The target was the coat protein from Leviviricetes.

Target sequence: MAFADPAVVTIDSVANNLVRINQDNGGSNYRLLGSDNDLVMLVRNSSRLDKKTGQTIERHSVDLSKTIFATADEPAIRRHAYVVIENQLGDTPADVVKFATGLLAYLSASSGANITKMLNSES

Starting binder sequence: SSEEELLRKNLKLALFILEQLKKLSPGEKKKRRYFARSAEAHIEYIEKKFANAEGRPRELIRKLREAGGDFEKQRRIVADFLSQ

Structure prediction before any mutation:
Amino acid sequence: MAFADPAVVTIDSVANNLVRINQDNGGSNYRLLGSDNDLVMLVRNSSRLDKKTGQTIERHSVDLSKTIFATADEPAIRRHAYVVIENQLGDTPADVVKFATGLLAYLSASSGANITKMLNSES
Amino acid sequence: SSEEELLRKNLKLALFILEQLKKLSPGEKKKRRYFARSAEAHIEYIEKKFANAEGRPRELIRKLREAGGDFEKQRRIVADFLSQ
């Protein structure tokens, strides 16, 4: 089952309804063009062979990018955040979901306190 | 109120999209399709999110529902609300 169309991403309590503009075998593209910015979400799925283990590794990504347009006084600003989940082909989907959810919950907890630490180059 | 601030942010984005639709020439079919789908999504979101609003926002939602997907009516309704 595909991601929803529109894909709704809420940022600072504002829903951003990104409509699907393209879809192919490797994924989907979603976009919201605003007055002062362009918001793009790319969904991608692929696989590769891990030569060391002989295992097929599935790769799944959701990539969100925002371009705030340049003005007469300010250059363009770009923001880019993405998630990549890799799993062995044949792994238990529910376990992969729990694993990924744990990491995402850690990053988003306490109003993004750990994201703030990342932006301050803390570790 | 923070609810009205949120509503106004959503309406400003919807207004931009509706204004793009108004500016498009008949030959710009792909762009028109994109902005029409985007406008529909944002107006439907606003109607659902603020369905139980009171005061001025309540009248806004009533007018948007009565517009029935007519983009020009929607544009005027949203612009009028934001001008206040």

All structures and binding effects here were predicted by computer, not measured in a lab.

The first mutant introduced F16H and Y34W into the starting binder, the initial baseline, and produced a large loss in predicted binding. Phe16, on the binder's first helix, had rested against target Gly34 and Ser35. Tyr34, on the second, had contacted target Val19, Ile21, Arg31 and Leu33 while hydrogen bonding to the backbone of Arg31 and Leu33. The mutant could not be placed reliably. Tryptophan's bulk and missing hydroxyl were plausible causes, though histidine may have contributed.

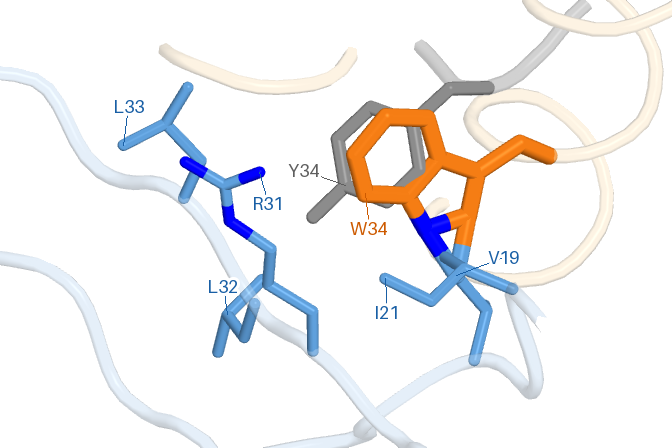
Y34W beside target Val19, Ile21, Arg31 and Leu33, with the old side chain gray, the new one orange and target residues blue. Dashes in these pictures mark polar contacts in a single prediction; the description keeps to bonds found in a majority of the models.

With A41N, modelled binding strength shrank sharply. The binder's Ala41 had tucked its methyl group against target Pro6 and Asn17, and no convincing complex emerged with asparagine. A larger, polar side chain probably did not fit there.

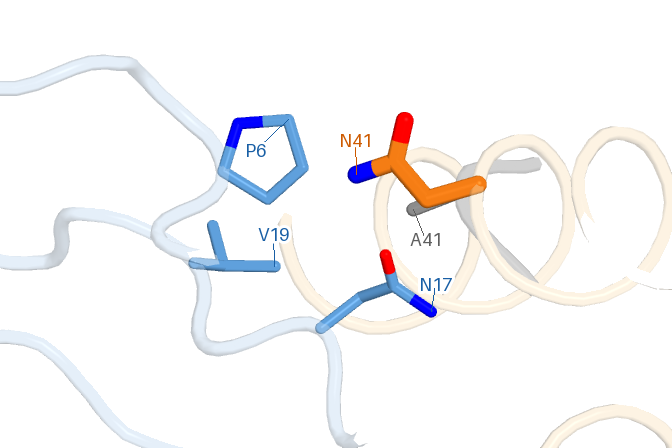
A41N near target Pro6, Asn17 and Val19.

After F35I and R37P, computed binding moved far downward. The binder's Phe35 had leaned on target Leu33, while its Arg37 had formed a salt bridge with target Asp5, lain against Val19 and hydrogen bonded to the backbone of Arg20. The new contacts were uncertain. Proline could not supply those polar interactions and may have distorted the helix, but its effect was not isolated.

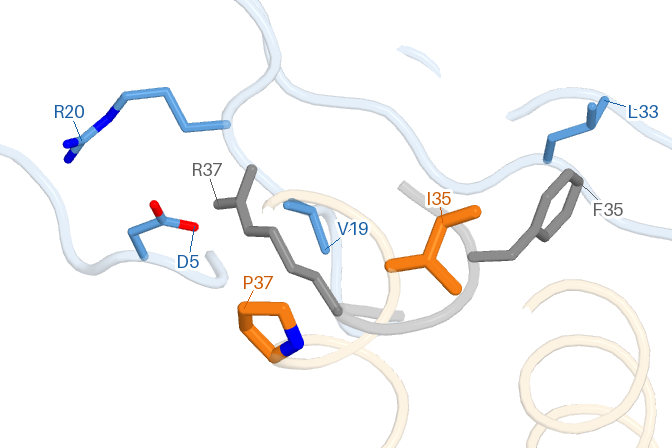
F35I and R37P with target Asp5, Val19, Arg20 and Leu33.

Pairing F35Y with A41L was a probable impairment, and a severe one. Tyrosine added a hydroxyl to the ring that had met target Leu33, and leucine added bulk where alanine had met Pro6 and Asn17. No dependable structure resulted, but crowding at binder position 41 would fit both this mutant and A41N.

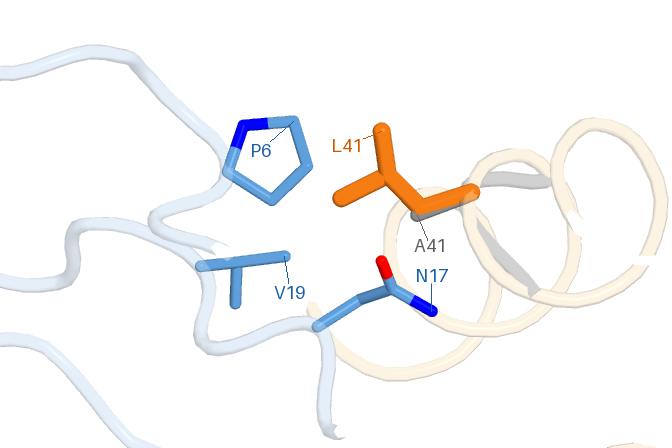
A41L overlaid on the baseline pose, beside target Pro6, Asn17 and Val19.

Incorporating R37Y was predicted to reduce affinity greatly, and it left the binder's placement unresolved. Tyrosine lacked the charge that had paired with target Asp5, and its rigid ring may have fitted poorly where a flexible chain had run past Val19 to the Arg20 backbone.

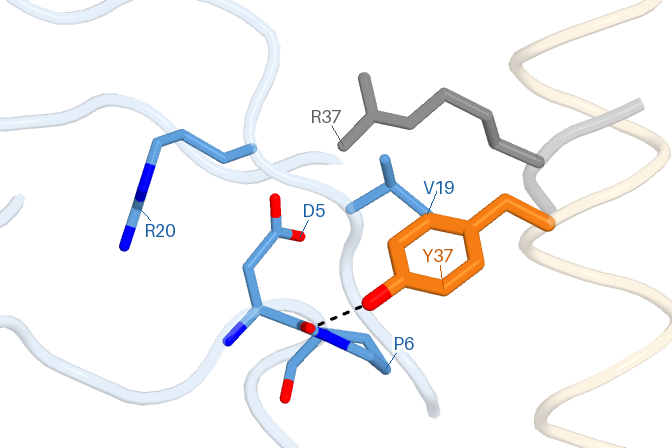
R37Y among target Asp5, Pro6, Val19 and Arg20.

Introduced together, Y34N and H42Y produced a steep loss in computed binding. Asparagine was probably too short to replace tyrosine against target Val19, Ile21 and Leu33. The binder also gave up His42, which had hydrogen bonded to target Asn17 and touched Leu32. With no trustworthy complex, either substitution could have been responsible.

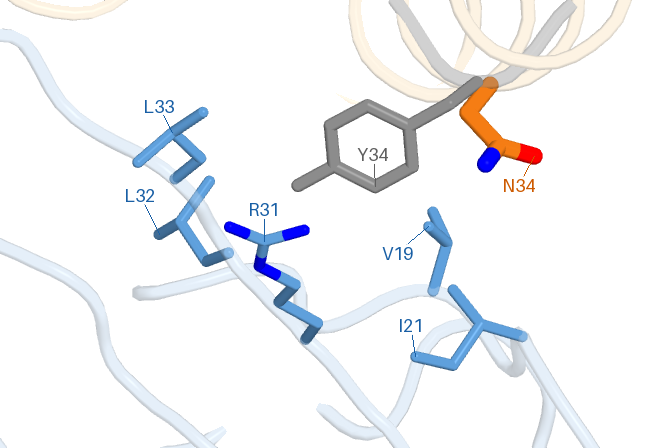
Y34N overlaid on the baseline pose, near target Val19, Ile21, Arg31 and Leu33.

For the mutant combining K9I and F35Y, expected binding strength fell heavily. The binder's Lys9 had lain against target Val14, and its Phe35 against Leu33. Isoleucine might seem a natural partner for valine, yet no clear binding mode appeared. Both mutants containing F35Y fared badly, which cast suspicion on the added hydroxyl without proving it harmful.

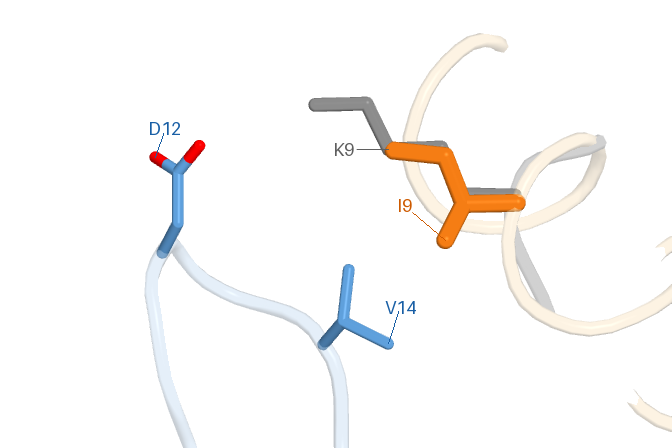
K9I overlaid on the baseline pose, next to target Asp12 and Val14.

Per the model, Y34A with Y45F sent binding far below the baseline. Alanine removed the ring and hydroxyl that had engaged the target's strands, whereas phenylalanine kept the ring that had met target Ala15. Y34A therefore seemed the likelier cause, although there was no reliable structure to check.

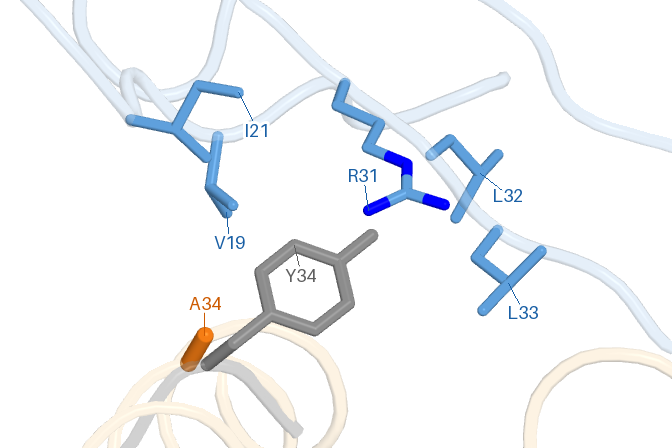
Y34A overlaid on the baseline pose, facing target Val19, Ile21, Arg31 and Leu33.

F16L plus Y45N amounted to a major predicted impairment. Each removed an aromatic ring from the binder, one from beside target Gly34 and Ser35, the other from beside Ala15. Lost packing may have mattered, but the mutant's position was too uncertain to say where.

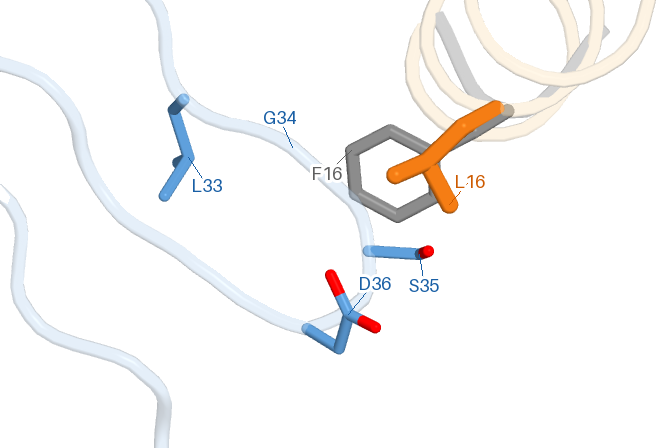
F16L overlaid on the baseline pose, by target Leu33, Gly34, Ser35 and Asp36.

Incorporating H42Q left predicted affinity about the same. Histidine had engaged target Asn17 and Leu32, whereas glutamine found no lasting partner and the binder sat differently on the target. The tie thus did not show that glutamine could do histidine's job, and the starting binder remained the baseline.

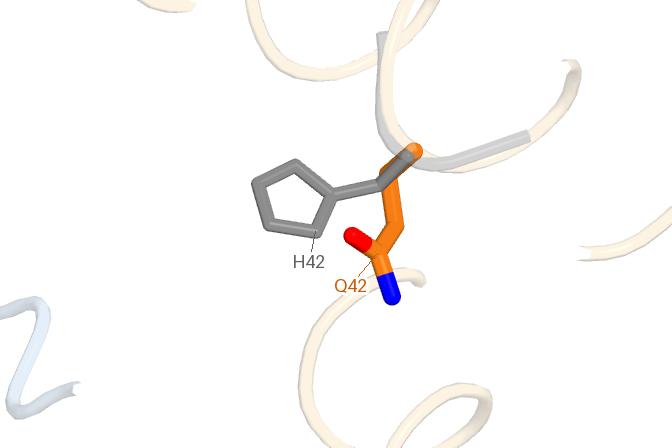
H42Q with the old binder overlaid on the new pose and no target residue near enough to draw.

Adding I17Y and Y34K produced a large drop in modelled binding. The binder's Ile17 had only grazed target Leu32, and neither new side chain could be located with confidence. Lysine put a charge where tyrosine had covered hydrophobic residues near target Arg31, a likely mismatch, though extra bulk at binder position 17 could also have hurt.

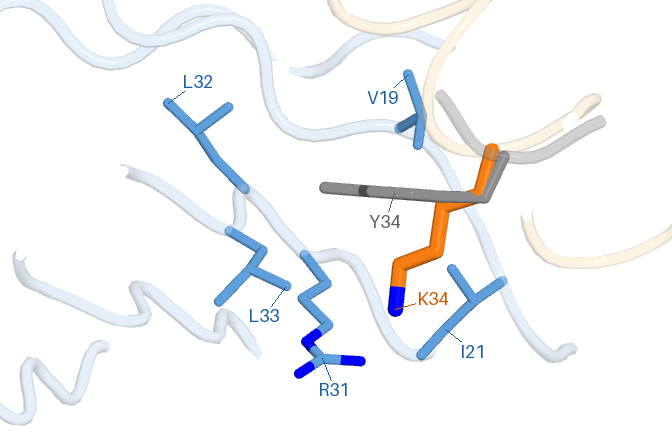
Y34K overlaid on the baseline pose, with target Val19, Ile21, Arg31 and Leu33.

With L6M and Y34Q, computed binding strength shrank drastically. The binder's Leu6 had touched target Ser13 and Val14, and no credible complex showed what methionine did instead. Glutamine could form hydrogen bonds but had no aromatic face for target Val19, Ile21 and Leu33, which may have been the greater cost.

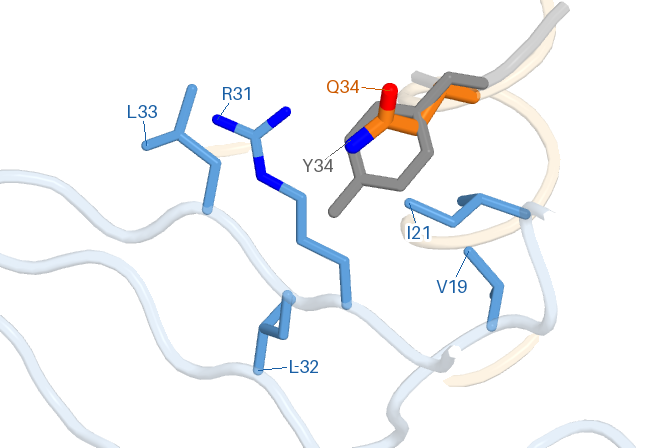
Y34Q alongside target Val19, Ile21, Arg31 and Leu33.

After L6I and Q20M, predicted binding moved upward. The binder's Ile6 kept leucine's contact with target Ser13 but not with Val14, and its Met20, like the glutamine before it, made no persistent contact.

Elsewhere, the binder's Asn10 gained hydrogen bonds to the target backbone at Ser13 and Ala15, its His42 bonded to the backbone of Asn17, and its Tyr34 stopped packing against Arg31. The helices may have settled into better register with the target's backbone, though neither substitution could be credited alone. Both entered the baseline.

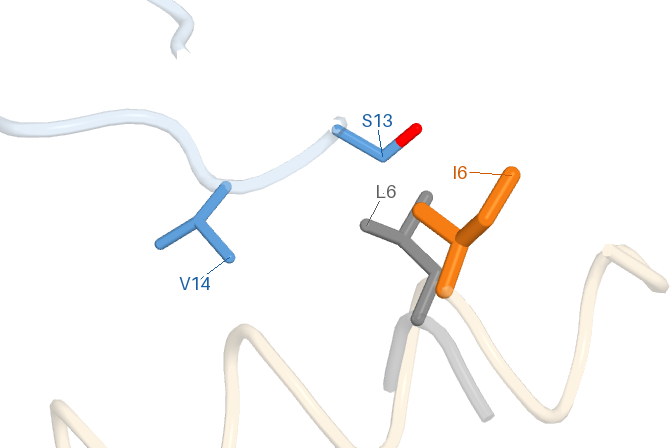
L6I beside target Ser13 and Val14.

On that baseline, F16V with R37M was a probable improvement. The smaller valine kept contact with target Ser35 and gave up Gly34, which the binder's Met20 now reached. The binder's Leu13 also gained contacts with target Val14 and Asn16. Its Met37 still lay against target Val19 but lost arginine's links to Asp5 and Arg20. Closer packing along the first helix perhaps outweighed that loss, and this mutant became the baseline.

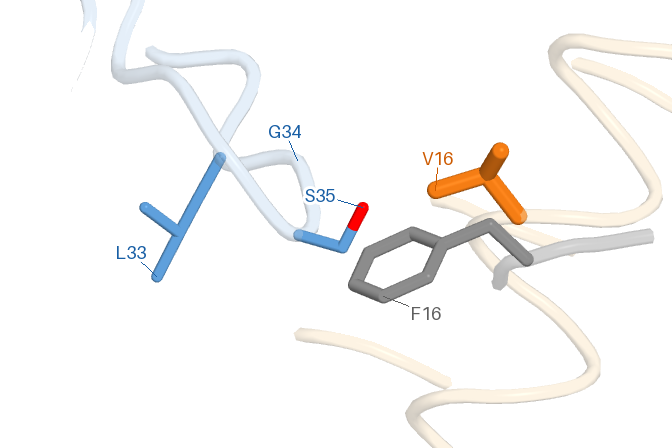
F16V near target Leu33, Gly34 and Ser35.

Incorporating M37R was predicted to boost affinity. Arginine retained methionine's contact with target Val19 and restored both the Asp5 salt bridge and the hydrogen bond to the Arg20 backbone. This single substitution supported the value of those polar contacts and suggested that F16V had driven the preceding gain. Arginine was carried forward.

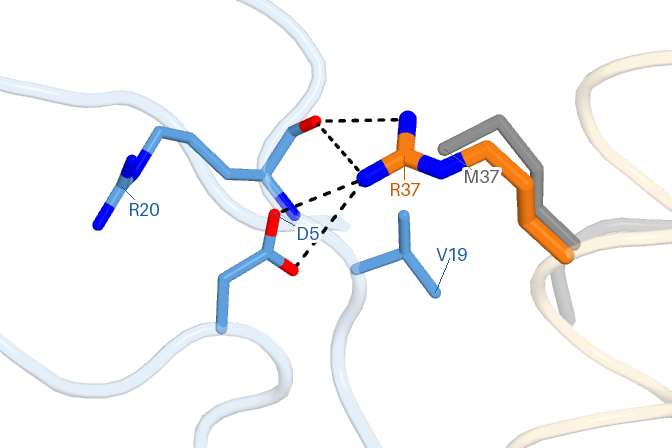
M37R with target Asp5, Val19 and Arg20.

Introduced into the baseline, V16T produced essentially no net change in predicted binding. Valine had rested against target Ser35, while the similarly sized threonine only brushed it. The new hydroxyl apparently offered no advantage beside this loop, and valine stayed.

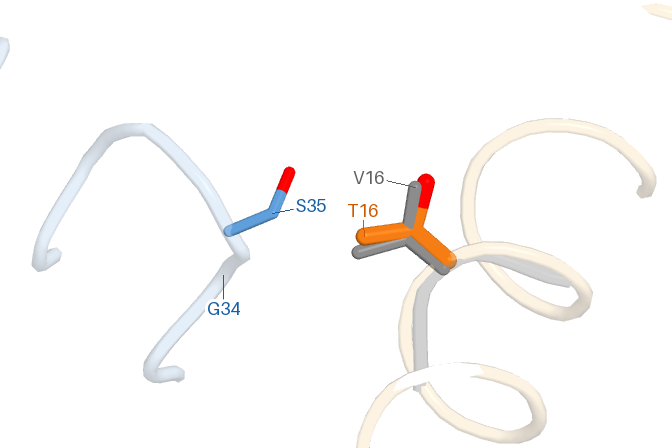
V16T next to target Gly34 and Ser35.

The best design overall carried L6I, F16V and Q20M, with its original Arg37 back in place. It had a confidently modelled interface and was predicted to bind far better than the starting binder.

Final binder sequence: SSEEEILRKNLKLALVILEMLKKLSPGEKKKRRYFARSAEAHIEYIEKKFANAEGRPRELIRKLREAGGDFEKQRRIVADFLSQ

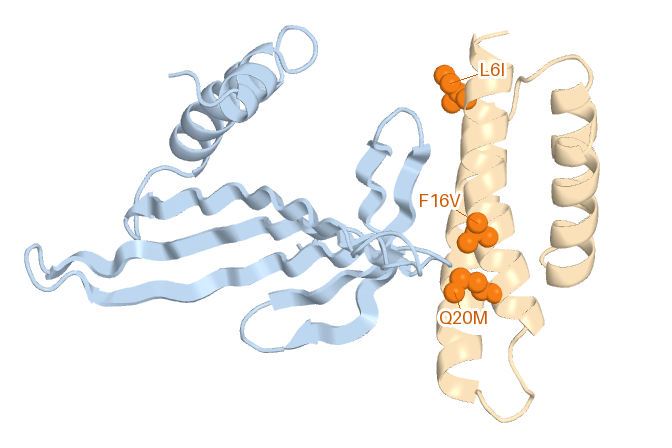
The whole final complex, with the target pale blue, the binder pale orange and the side chains changed by L6I, F16V and Q20M as orange spheres.

For this target, the predictions favored a binder that combined hydrophobic packing with hydrogen bonds to the target's backbone. On the binder's second helix, that meant Tyr34 covering target Val19, Ile21 and Leu33 while bonding to the strand backbone, a long, positive Arg37 reaching target Asp5 and Arg20, and a small Ala41 against target Pro6 and Asn17. The rings of the binder's Phe35, His42 and Tyr45 completed that face.

On the first helix, the favored arrangement had a branched Ile6 by target Ser13, a polar Asn10 bonding to the backbone of target Ser13 and Ala15, and a hydrophobic Leu13 against target Val14, Asn16 and Leu32. The binder's Lys9 formed a salt bridge with target Asp12 in the final model. Near the target's Gly34 and Ser35, a compact valine or threonine at binder position 16 did well alongside Met20.

The predictions argued against enlarging the binder's Ala41 or putting tyrosine in place of its Arg37. They also disfavored replacing its Tyr34 or Tyr45, or introducing F35Y or R37P, though those warnings rested only on mutants with paired substitutions.